The target was the DUF4174 domain-containing protein from Aureimonas.

Target sequence: MKWTLLMASLILMAGLSTASAQSDLDALRWKNRILVLFAPSADDPAFVRQSRTLLADREALAERELVVLGVAGDRVETLYGDPKARHEAAALRRHFGQAAASPFEAILIGKDGGVKWRRDAPFDIGGLNAVIDAMPMRRALR

Starting binder sequence: GMSEEEIRKFMVRAYEGFRKIMIEAQEKYGANAEGYLKGVEKFVEEMEKNLTPEEKELVEKMLKEMDDPDSEYRKFFENQ

Predicted complex (target, then binder):
């Protein structure tokens, strides 16, 4: 009985945790979903446009418990939310296999620390919201 | 046995409890392997203490299905 329950817990939770290496993002695990926007520079047109569209509806970000980080060149900026730790661009790029001057990419990380979604071009905010709202805990709130 | 609705409510409640326990363990022991293990240990203790026999039987069924990538139980916990 105890072994069976321990195994159920470990399997259920291990299957949710696909994070390979420990990272600064671990401080956000279980608390927030994370959207990381990578760009070669802060004035990259895709990065600027995506940042603007995300921040146009901060309430939607808050409702979905998002923290949004921008990694432009060698700098990290918290675009929305509380980052809960200092984040370093080089460390984040290594963690996600990103070159130092890689093109725009957006990565959505779930509360379990797993990558849920990647896009290599600016994306529709409605699509992002729909992906998050389809998650079982979001559906339970409806 | 439990209806589909009752199972869904149980899974939601269990995951919320798990998440809260993991946050507390992370705060106490660190956002690292120790915090993860301490949180899992606490969650197992809470389940053994608080689950009804019917709920324990459900957890055992869920375990048997976790090797199946098409399992609705596995999908629920992997998509958070």
């Amino acid at each position: 009985m105890k072994w069976t329950l321990l195994m159920a817990s470990l399997i259920l939770m291990a299957g949710l945790s696909t994070a390979s290496a420990q990272s600064d993002l671990d401080a956000l695990r279980w608390k927030n979903r994370i959207l990381v926007l990578f760009a070669p520079s802060a004035d990259d047109p895709a990065f600027v446009r995506q940042s603007r569209t995300l921040l146009a509806d901060r309430e939607a970000l808050a409702e979905r418990e998002l923290v949004v980080l921008g990694v432009a060149g060698d700098r990290v900026e918290t675009l929305y939310g509380d980052p809960k730790a200092r984040h370093e661009a080089a460390a984040l790029r290594r963690h996600f296999g990103q070159a130092a001057a890689s093109p725009f990419e957006a990565i959505l990380i779930g509360k379990d620390g797993g990558v849920k979604w990647r896009r290599d071009a600016p994306f529709d905010i409605g699509g992002l919201n729909a992906v998050i709202d389809a998650m079982p805990m979001r559906r339970a709130l409806r | 046995g439990m209806s589909e609705e009752e199972i869904r409510k149980f899974m939601v409640r269990a995951y919320e409890g798990f998440r809260k326990i993991m946050i507390e363990a992370q705060e106490k022991y660190g956002a690292n392997a120790e915090g993860y293990l301490k949180g899992v240990e606490k969650f197992v203790e809470e389940m053994e203490k608080n689950l009804t026999p019917e709920e324990k039987e459900l957890v055992e069924k869920m375990l048997k299905e976790m090797d199946d990538p098409d399992s609705e139980y596995r999908k629920f916990f992997e998509n958070q």

All structures and changes in binding described here were predicted by computation, not measured.

## Variant 1

Changing the binder by F77V and N79V had a strongly unfavorable effect on predicted binding. In the parent sequence, F77 in helix 4 rested against target L16, and loop residue N79 against target P136. The variant could not be placed reliably on the target. Valine may have fitted these sites poorly, but the two changes could not be separated.

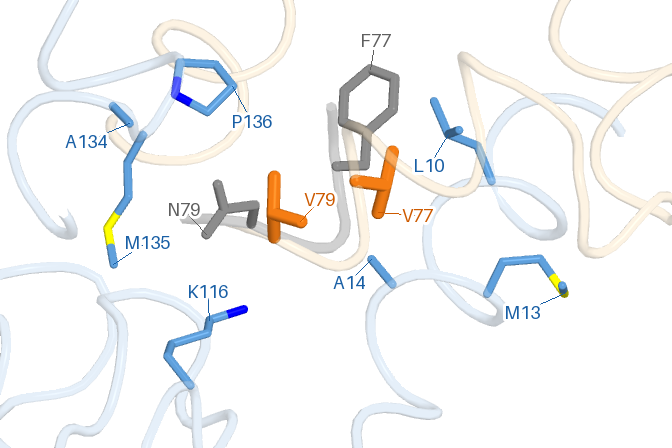
Binder changes N79V and F77V (old side chains gray, new ones orange) are shown with target M13, K116 and P136 (blue). Only one of the repeated predictions is pictured each time, with dashes for its possible hydrogen bonds; the text goes by what most predictions agree on, which may be fewer bonds.

## Variant 2

With I23L and N79E in the binder, predicted binding worsened sharply. I23 in helix 1 had contacted target W30 and K31, and N79 had contacted target P136. No dependable complex emerged to show whether the altered branching or the added negative charge was responsible.

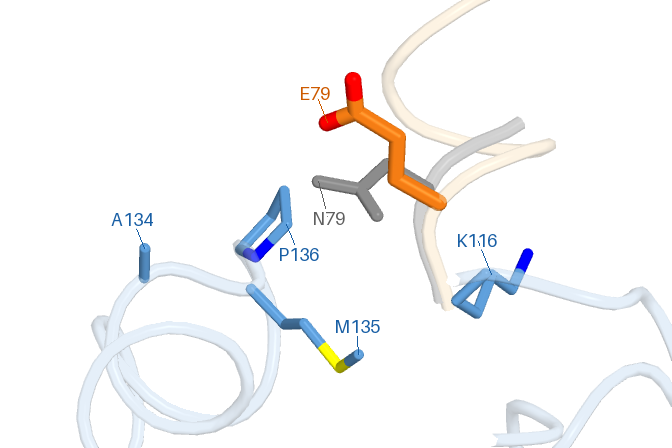
Binder change N79E is shown with target K116, M135 and P136.

## Variant 3

The Y15F and A31Q variant was dropped, as it was predicted to bind far worse. Y15 in helix 1 had lain against target M137, and loop residue A31 against target D26. Removing a hydroxyl or crowding the loop could have been costly, but the variant's binding mode was too uncertain to tell.

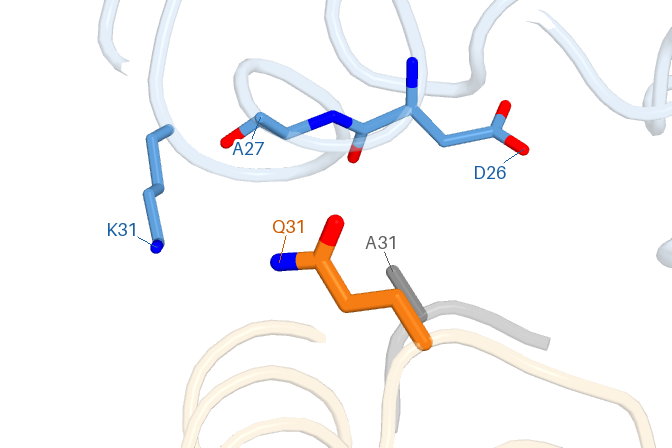
Binder change A31Q is shown with target D26, A27 and K31.

## Variant 4

V40R was roughly neutral for predicted binding and was not retained. V40 in helix 2 had no consistent target contact, whereas the longer arginine reached target I11 and L12. Binder Q26 exchanged a hydrogen bond to the target D26 backbone for one to target W30, binder Y36 gained contact with target T18, and binder L63 moved from target M7 to L6. These rearrangements apparently brought no net benefit.

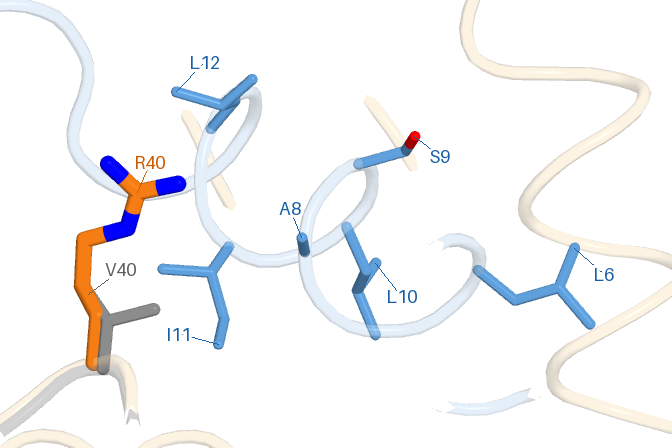
Binder change V40R is shown with target A8, I11 and L12.

## Variant 5

With V59A, L63D and F77V, modelled binding deteriorated greatly. In helix 3, V59 had no stable partner and L63 had contacted target M7, while F77 in helix 4 had contacted target L16. A carboxylate and a smaller side chain may have undermined these hydrophobic contacts, although no reliable structure confirmed this.

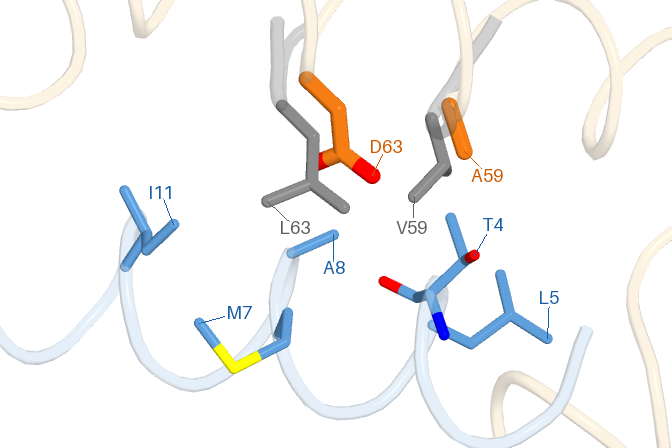
Binder changes L63D and V59A are superimposed on the parent's pose, with target T4, M7 and I11.

## Variant 6

The V44Y and F77P variant was discarded, with much weaker binding expected. V44 in helix 2 had made no regular target contact, and F77 had rested on target L16. Proline both removes the aromatic ring and tends to disrupt helices, but without a credible complex its effect could not be distinguished from that of the bulky tyrosine.

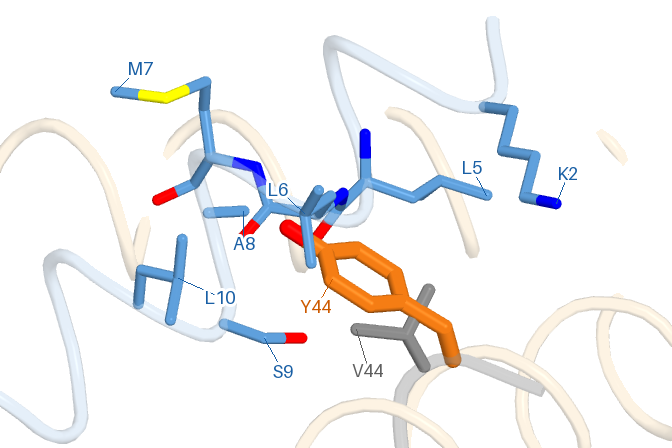
Binder change V44Y is superimposed on the parent's pose, with target L6, M7 and A8.

## Variant 7

V12I, F77L and N79K together were highly unfavorable for predicted binding. V12 in helix 1 had contacted target M137 and A140, while binder F77 and N79 had met target L16 and P136, respectively. The variant's placement was unresolved. Two changes preserved hydrophobicity, so side-chain shape or the new positive charge may have mattered.

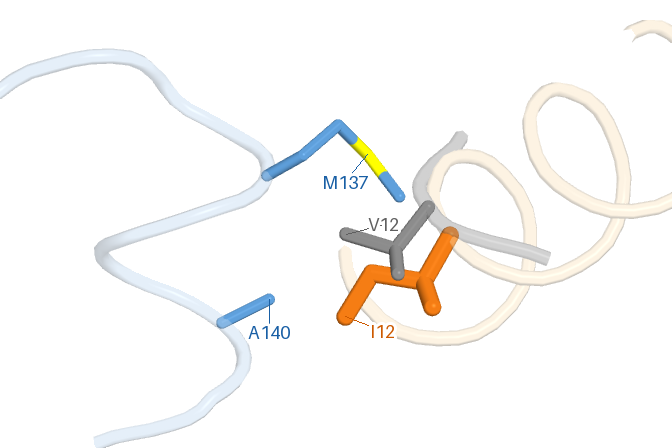
Binder change V12I is superimposed on the parent's pose, with target M137 and A140.

## Variant 8

With R19S, predicted binding held about steady, and the parent sequence was kept. R19 in helix 1 had lain against target W30 and hydrogen-bonded to its backbone, but also sat near the positively charged target K111. Serine only grazed W30, so relief of repulsion may have offset the lost contacts. Binder Q80 gained a hydrogen bond to the target M137 backbone, and binder V12 lost contact with target A140.

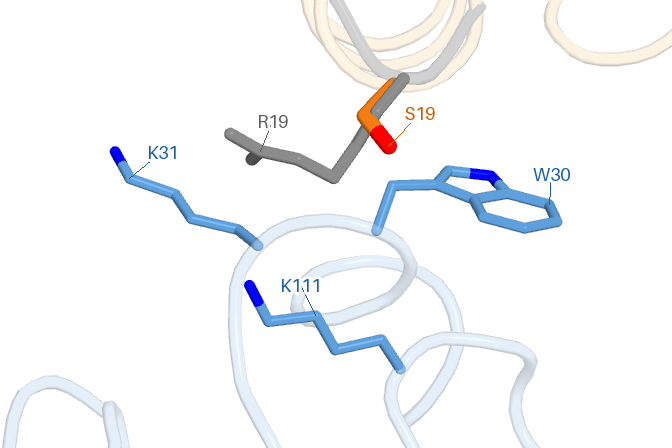
Binder change R19S is shown with target W30, K31 and K111.

## Variant 9

The I7V, V44A and Q80N variant was predicted to bind better and became the parent sequence. The terminal Q80 had formed a main-chain hydrogen bond with target K111. The shorter N80 bonded through its backbone to target R33, rested against target M137 and hydrogen-bonded to that residue's backbone. Unlike valine, A44 settled against target M7 and A8, while binder position 7 in helix 1 still had no consistent partner. Binder M47 gained contact with target W3, and binder V12 lost target A140. Smaller side chains may have permitted a closer fit, but no single change could be credited.

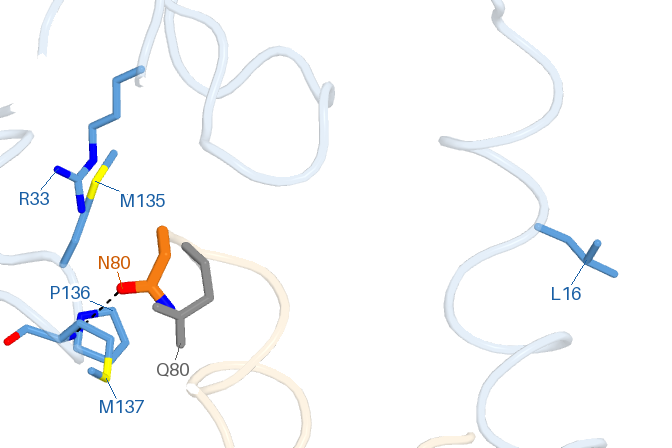
Binder change Q80N is shown with target R33, P136 and M137.

## Variant 10

E16L had a strongly unfavorable effect on computed binding. E16 in helix 1 had contacted target M137, and the leucine variant had no well-defined position on the target. Leucine would ordinarily suit a methionine neighbor, so this contact did not explain the loss.

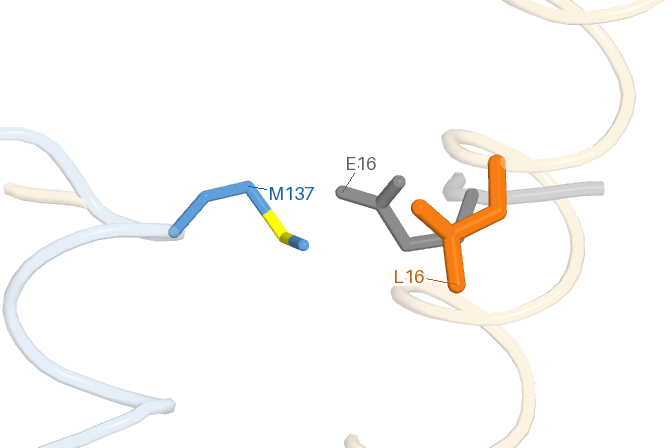
Binder change E16L is superimposed on the parent's pose, with target M137.

## Variant 11

With Y36E and L63A, predicted binding improved, and both changes were carried forward. Y36 in helix 2 had contacted target L12, G15, A19 and W30, whereas glutamate only brushed target L16. L63 had met target M7 and L10, while alanine met target L6. Binder F18 and M66 gained contacts with target I11 and L10, respectively. Removing bulk may have allowed this repacking, although the contacts did not clearly account for the gain.

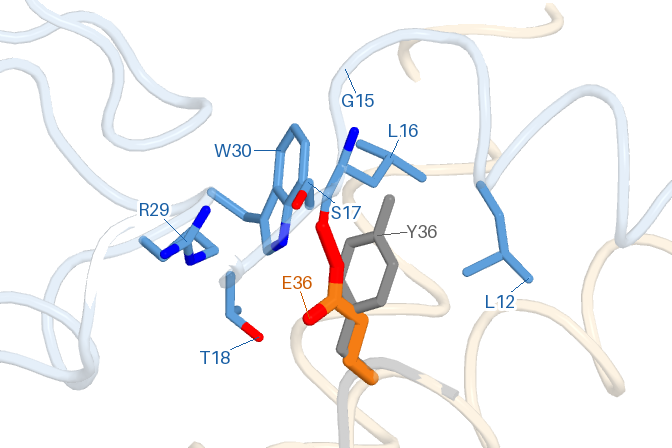
Binder change Y36E is shown with target L12, L16, R29 and W30.

## Variant 12

The V40L, E48K and N79K variant was rejected, with far poorer binding predicted. In helix 2 of the parent sequence, V40 had contacted target I11 and L12, and E48 target W3 and T4. Binder N79 had only skimmed target K116, M135 and P136. No trustworthy complex was obtained, leaving both the added bulk and the more positive charge as possible causes.

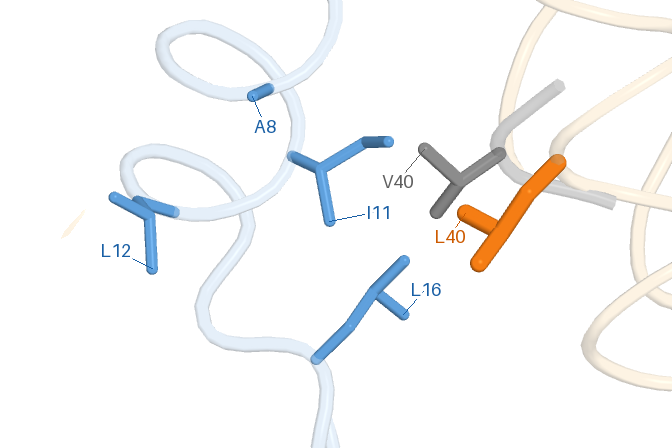
Binder change V40L is shown with target I11, L12 and L16.

## Variant 13

V40R, made in the current parent sequence, was favorable for predicted binding and was retained. Valine had rested against target I11 and L12, whereas arginine made only glancing contact with target L16 and W30. Binder E48 lost contact with target T4, and binder N80 lost a main-chain hydrogen bond with target K111.

In the resulting design, binder E36 formed a salt bridge with target R29 and a hydrogen bond to target W30. Arginine, one helical turn away, may have helped orient this glutamate. That would fit the neutral result of V40R in variant 4, where position 36 was tyrosine, although the backgrounds also differed elsewhere.

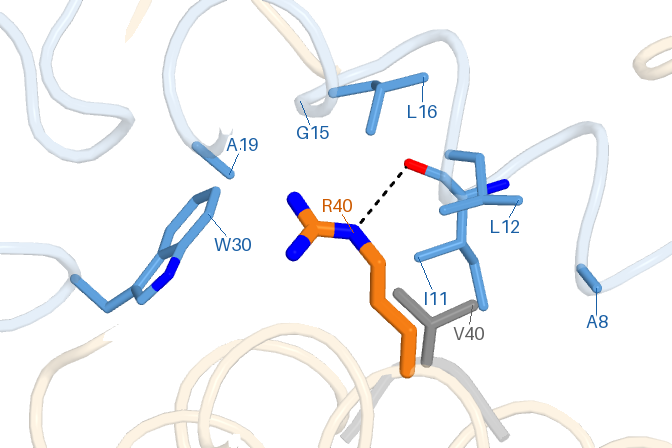
Binder change V40R is shown with target I11, L12, L16 and W30.

## Variant 14

With N32L, modelled binding worsened greatly. Loop residue N32 had no persistent target contact, and leucine lightly touched target Q22 and D26. Binder N80 regained its main-chain bond with target K111. These contacts did not explain the loss; asparagine may have better suited the loop's conformation or polar surroundings.

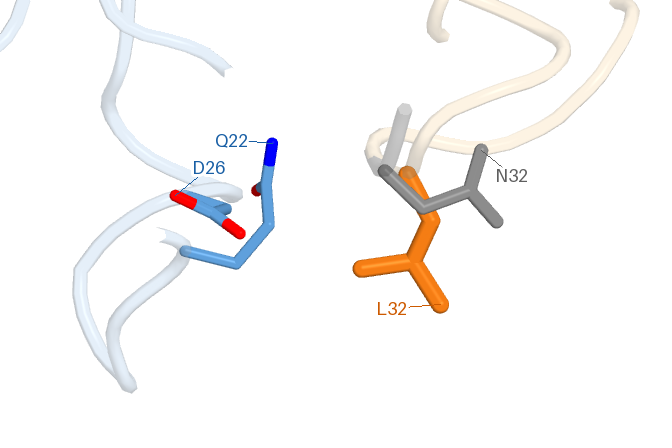
Binder change N32L is shown with target Q22 and D26.

## Variant 15

The E36I variant was dropped, as it was expected to bind much more weakly. Isoleucine could form neither the salt bridge to target R29 nor the hydrogen bond to target W30, and scarcely reached target S17. Binder Q26 also lost its hydrogen bond to the target R29 backbone. New contacts of binder R19 with target W30 and binder E78 with target A14 apparently could not replace these polar interactions.

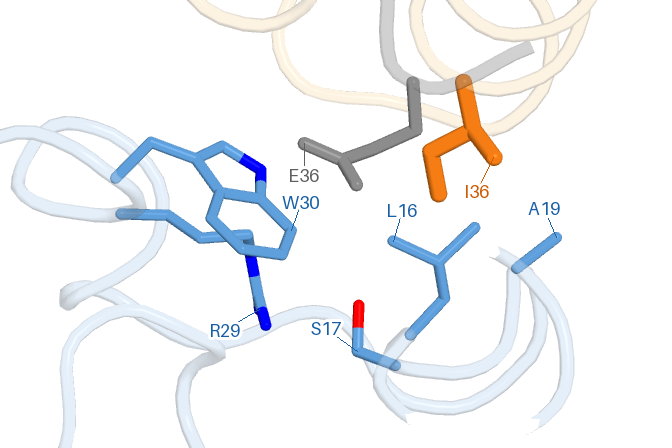
Binder change E36I is shown with target S17, R29 and W30.

## Variant 16

R19Q, N32L and A33T together were very unfavorable for predicted binding, and the binder shifted on the target. Q19 kept the hydrogen bond to the target W30 backbone, lay against that residue and removed the like charge near target K111. Previously without a steady partner, binder position 32 now contacted target Q22, while position 33 in helix 2 still had none. N32L had been damaging alone and may have sufficed to cause the loss.

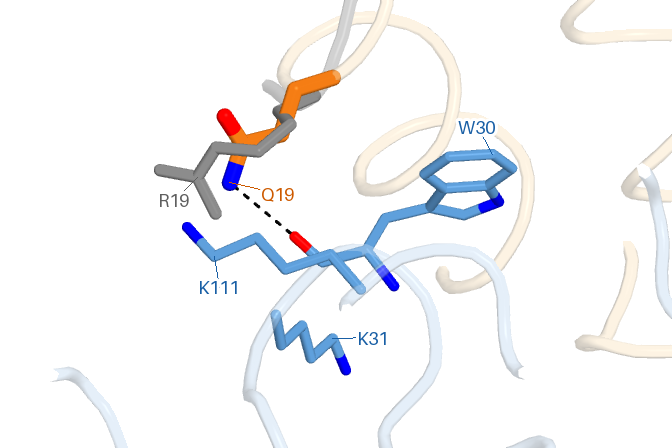
Binder change R19Q is shown with target W30, K31 and K111.

## Variant 17

With V12F, R19F and N80Y, computed binding fell steeply. V12 had contacted target M137, R19 had hydrogen-bonded to target W30, and N80 had bonded to target R33 and M137. The aromatic rings may have crowded these sites or displaced their hydrogen bonds, but the complex was too uncertain to establish this.

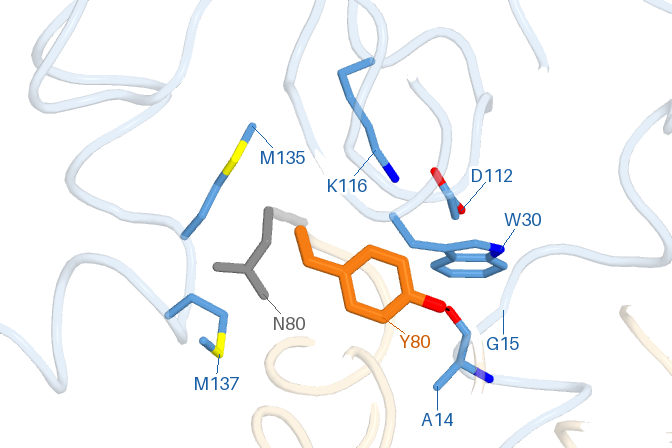
Binder change N80Y is shown with target K116, M135 and M137.

## Final design and target preferences

Variant 13 was the best design and was predicted to bind far better than the starting binder. It carried I7V, Y36E, V40R, V44A, L63A and Q80N.

Final binder sequence: GMSEEEVRKFMVRAYEGFRKIMIEAQEKYGANAEGELKGREKFAEEMEKNLTPEEKELVEKMAKEMDDPDSEYRKFFENN

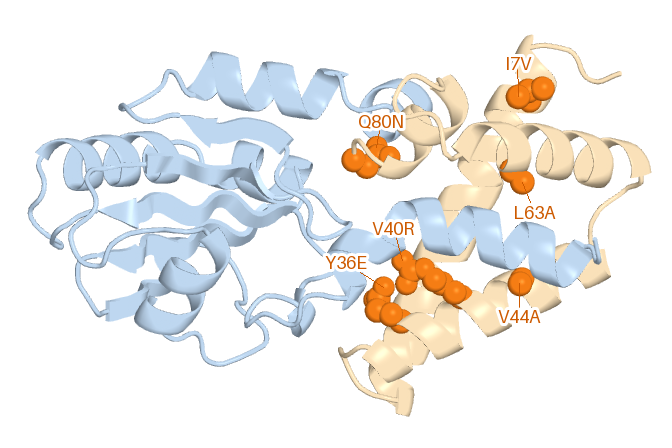
The final complex is shown with the target in pale blue, the binder in pale orange and the side chains changed from the start as orange spheres.

The predictions favored a binder that covered target W30 and M137 and added polar contacts around them. Hydrophobic binder residues F18, M22 and I23 met W30, while binder V12, Y15, E16, F76 and N80 gathered around M137. Binder R19, Q26, E78 and N80 supplied hydrogen bonds involving backbone atoms, and the small binder A31 lay against target D26.

Single changes supported glutamate at binder position 36, opposite target R29, with arginine at 40 alongside it. They also favored polar residues over leucine at positions 16 and 32, whereas position 19 tolerated serine in the starting design. Alanine at 44 and 63 and asparagine at 80 were favored only as parts of combinations.

The predictions argued against aliphatic replacements at binder positions 16, 32 and 36, and against placing aromatic residues at 12, 19 and 80 together. Every variant that altered binder F77 or N79 also fared much worse, which favored preserving both, although neither was changed alone.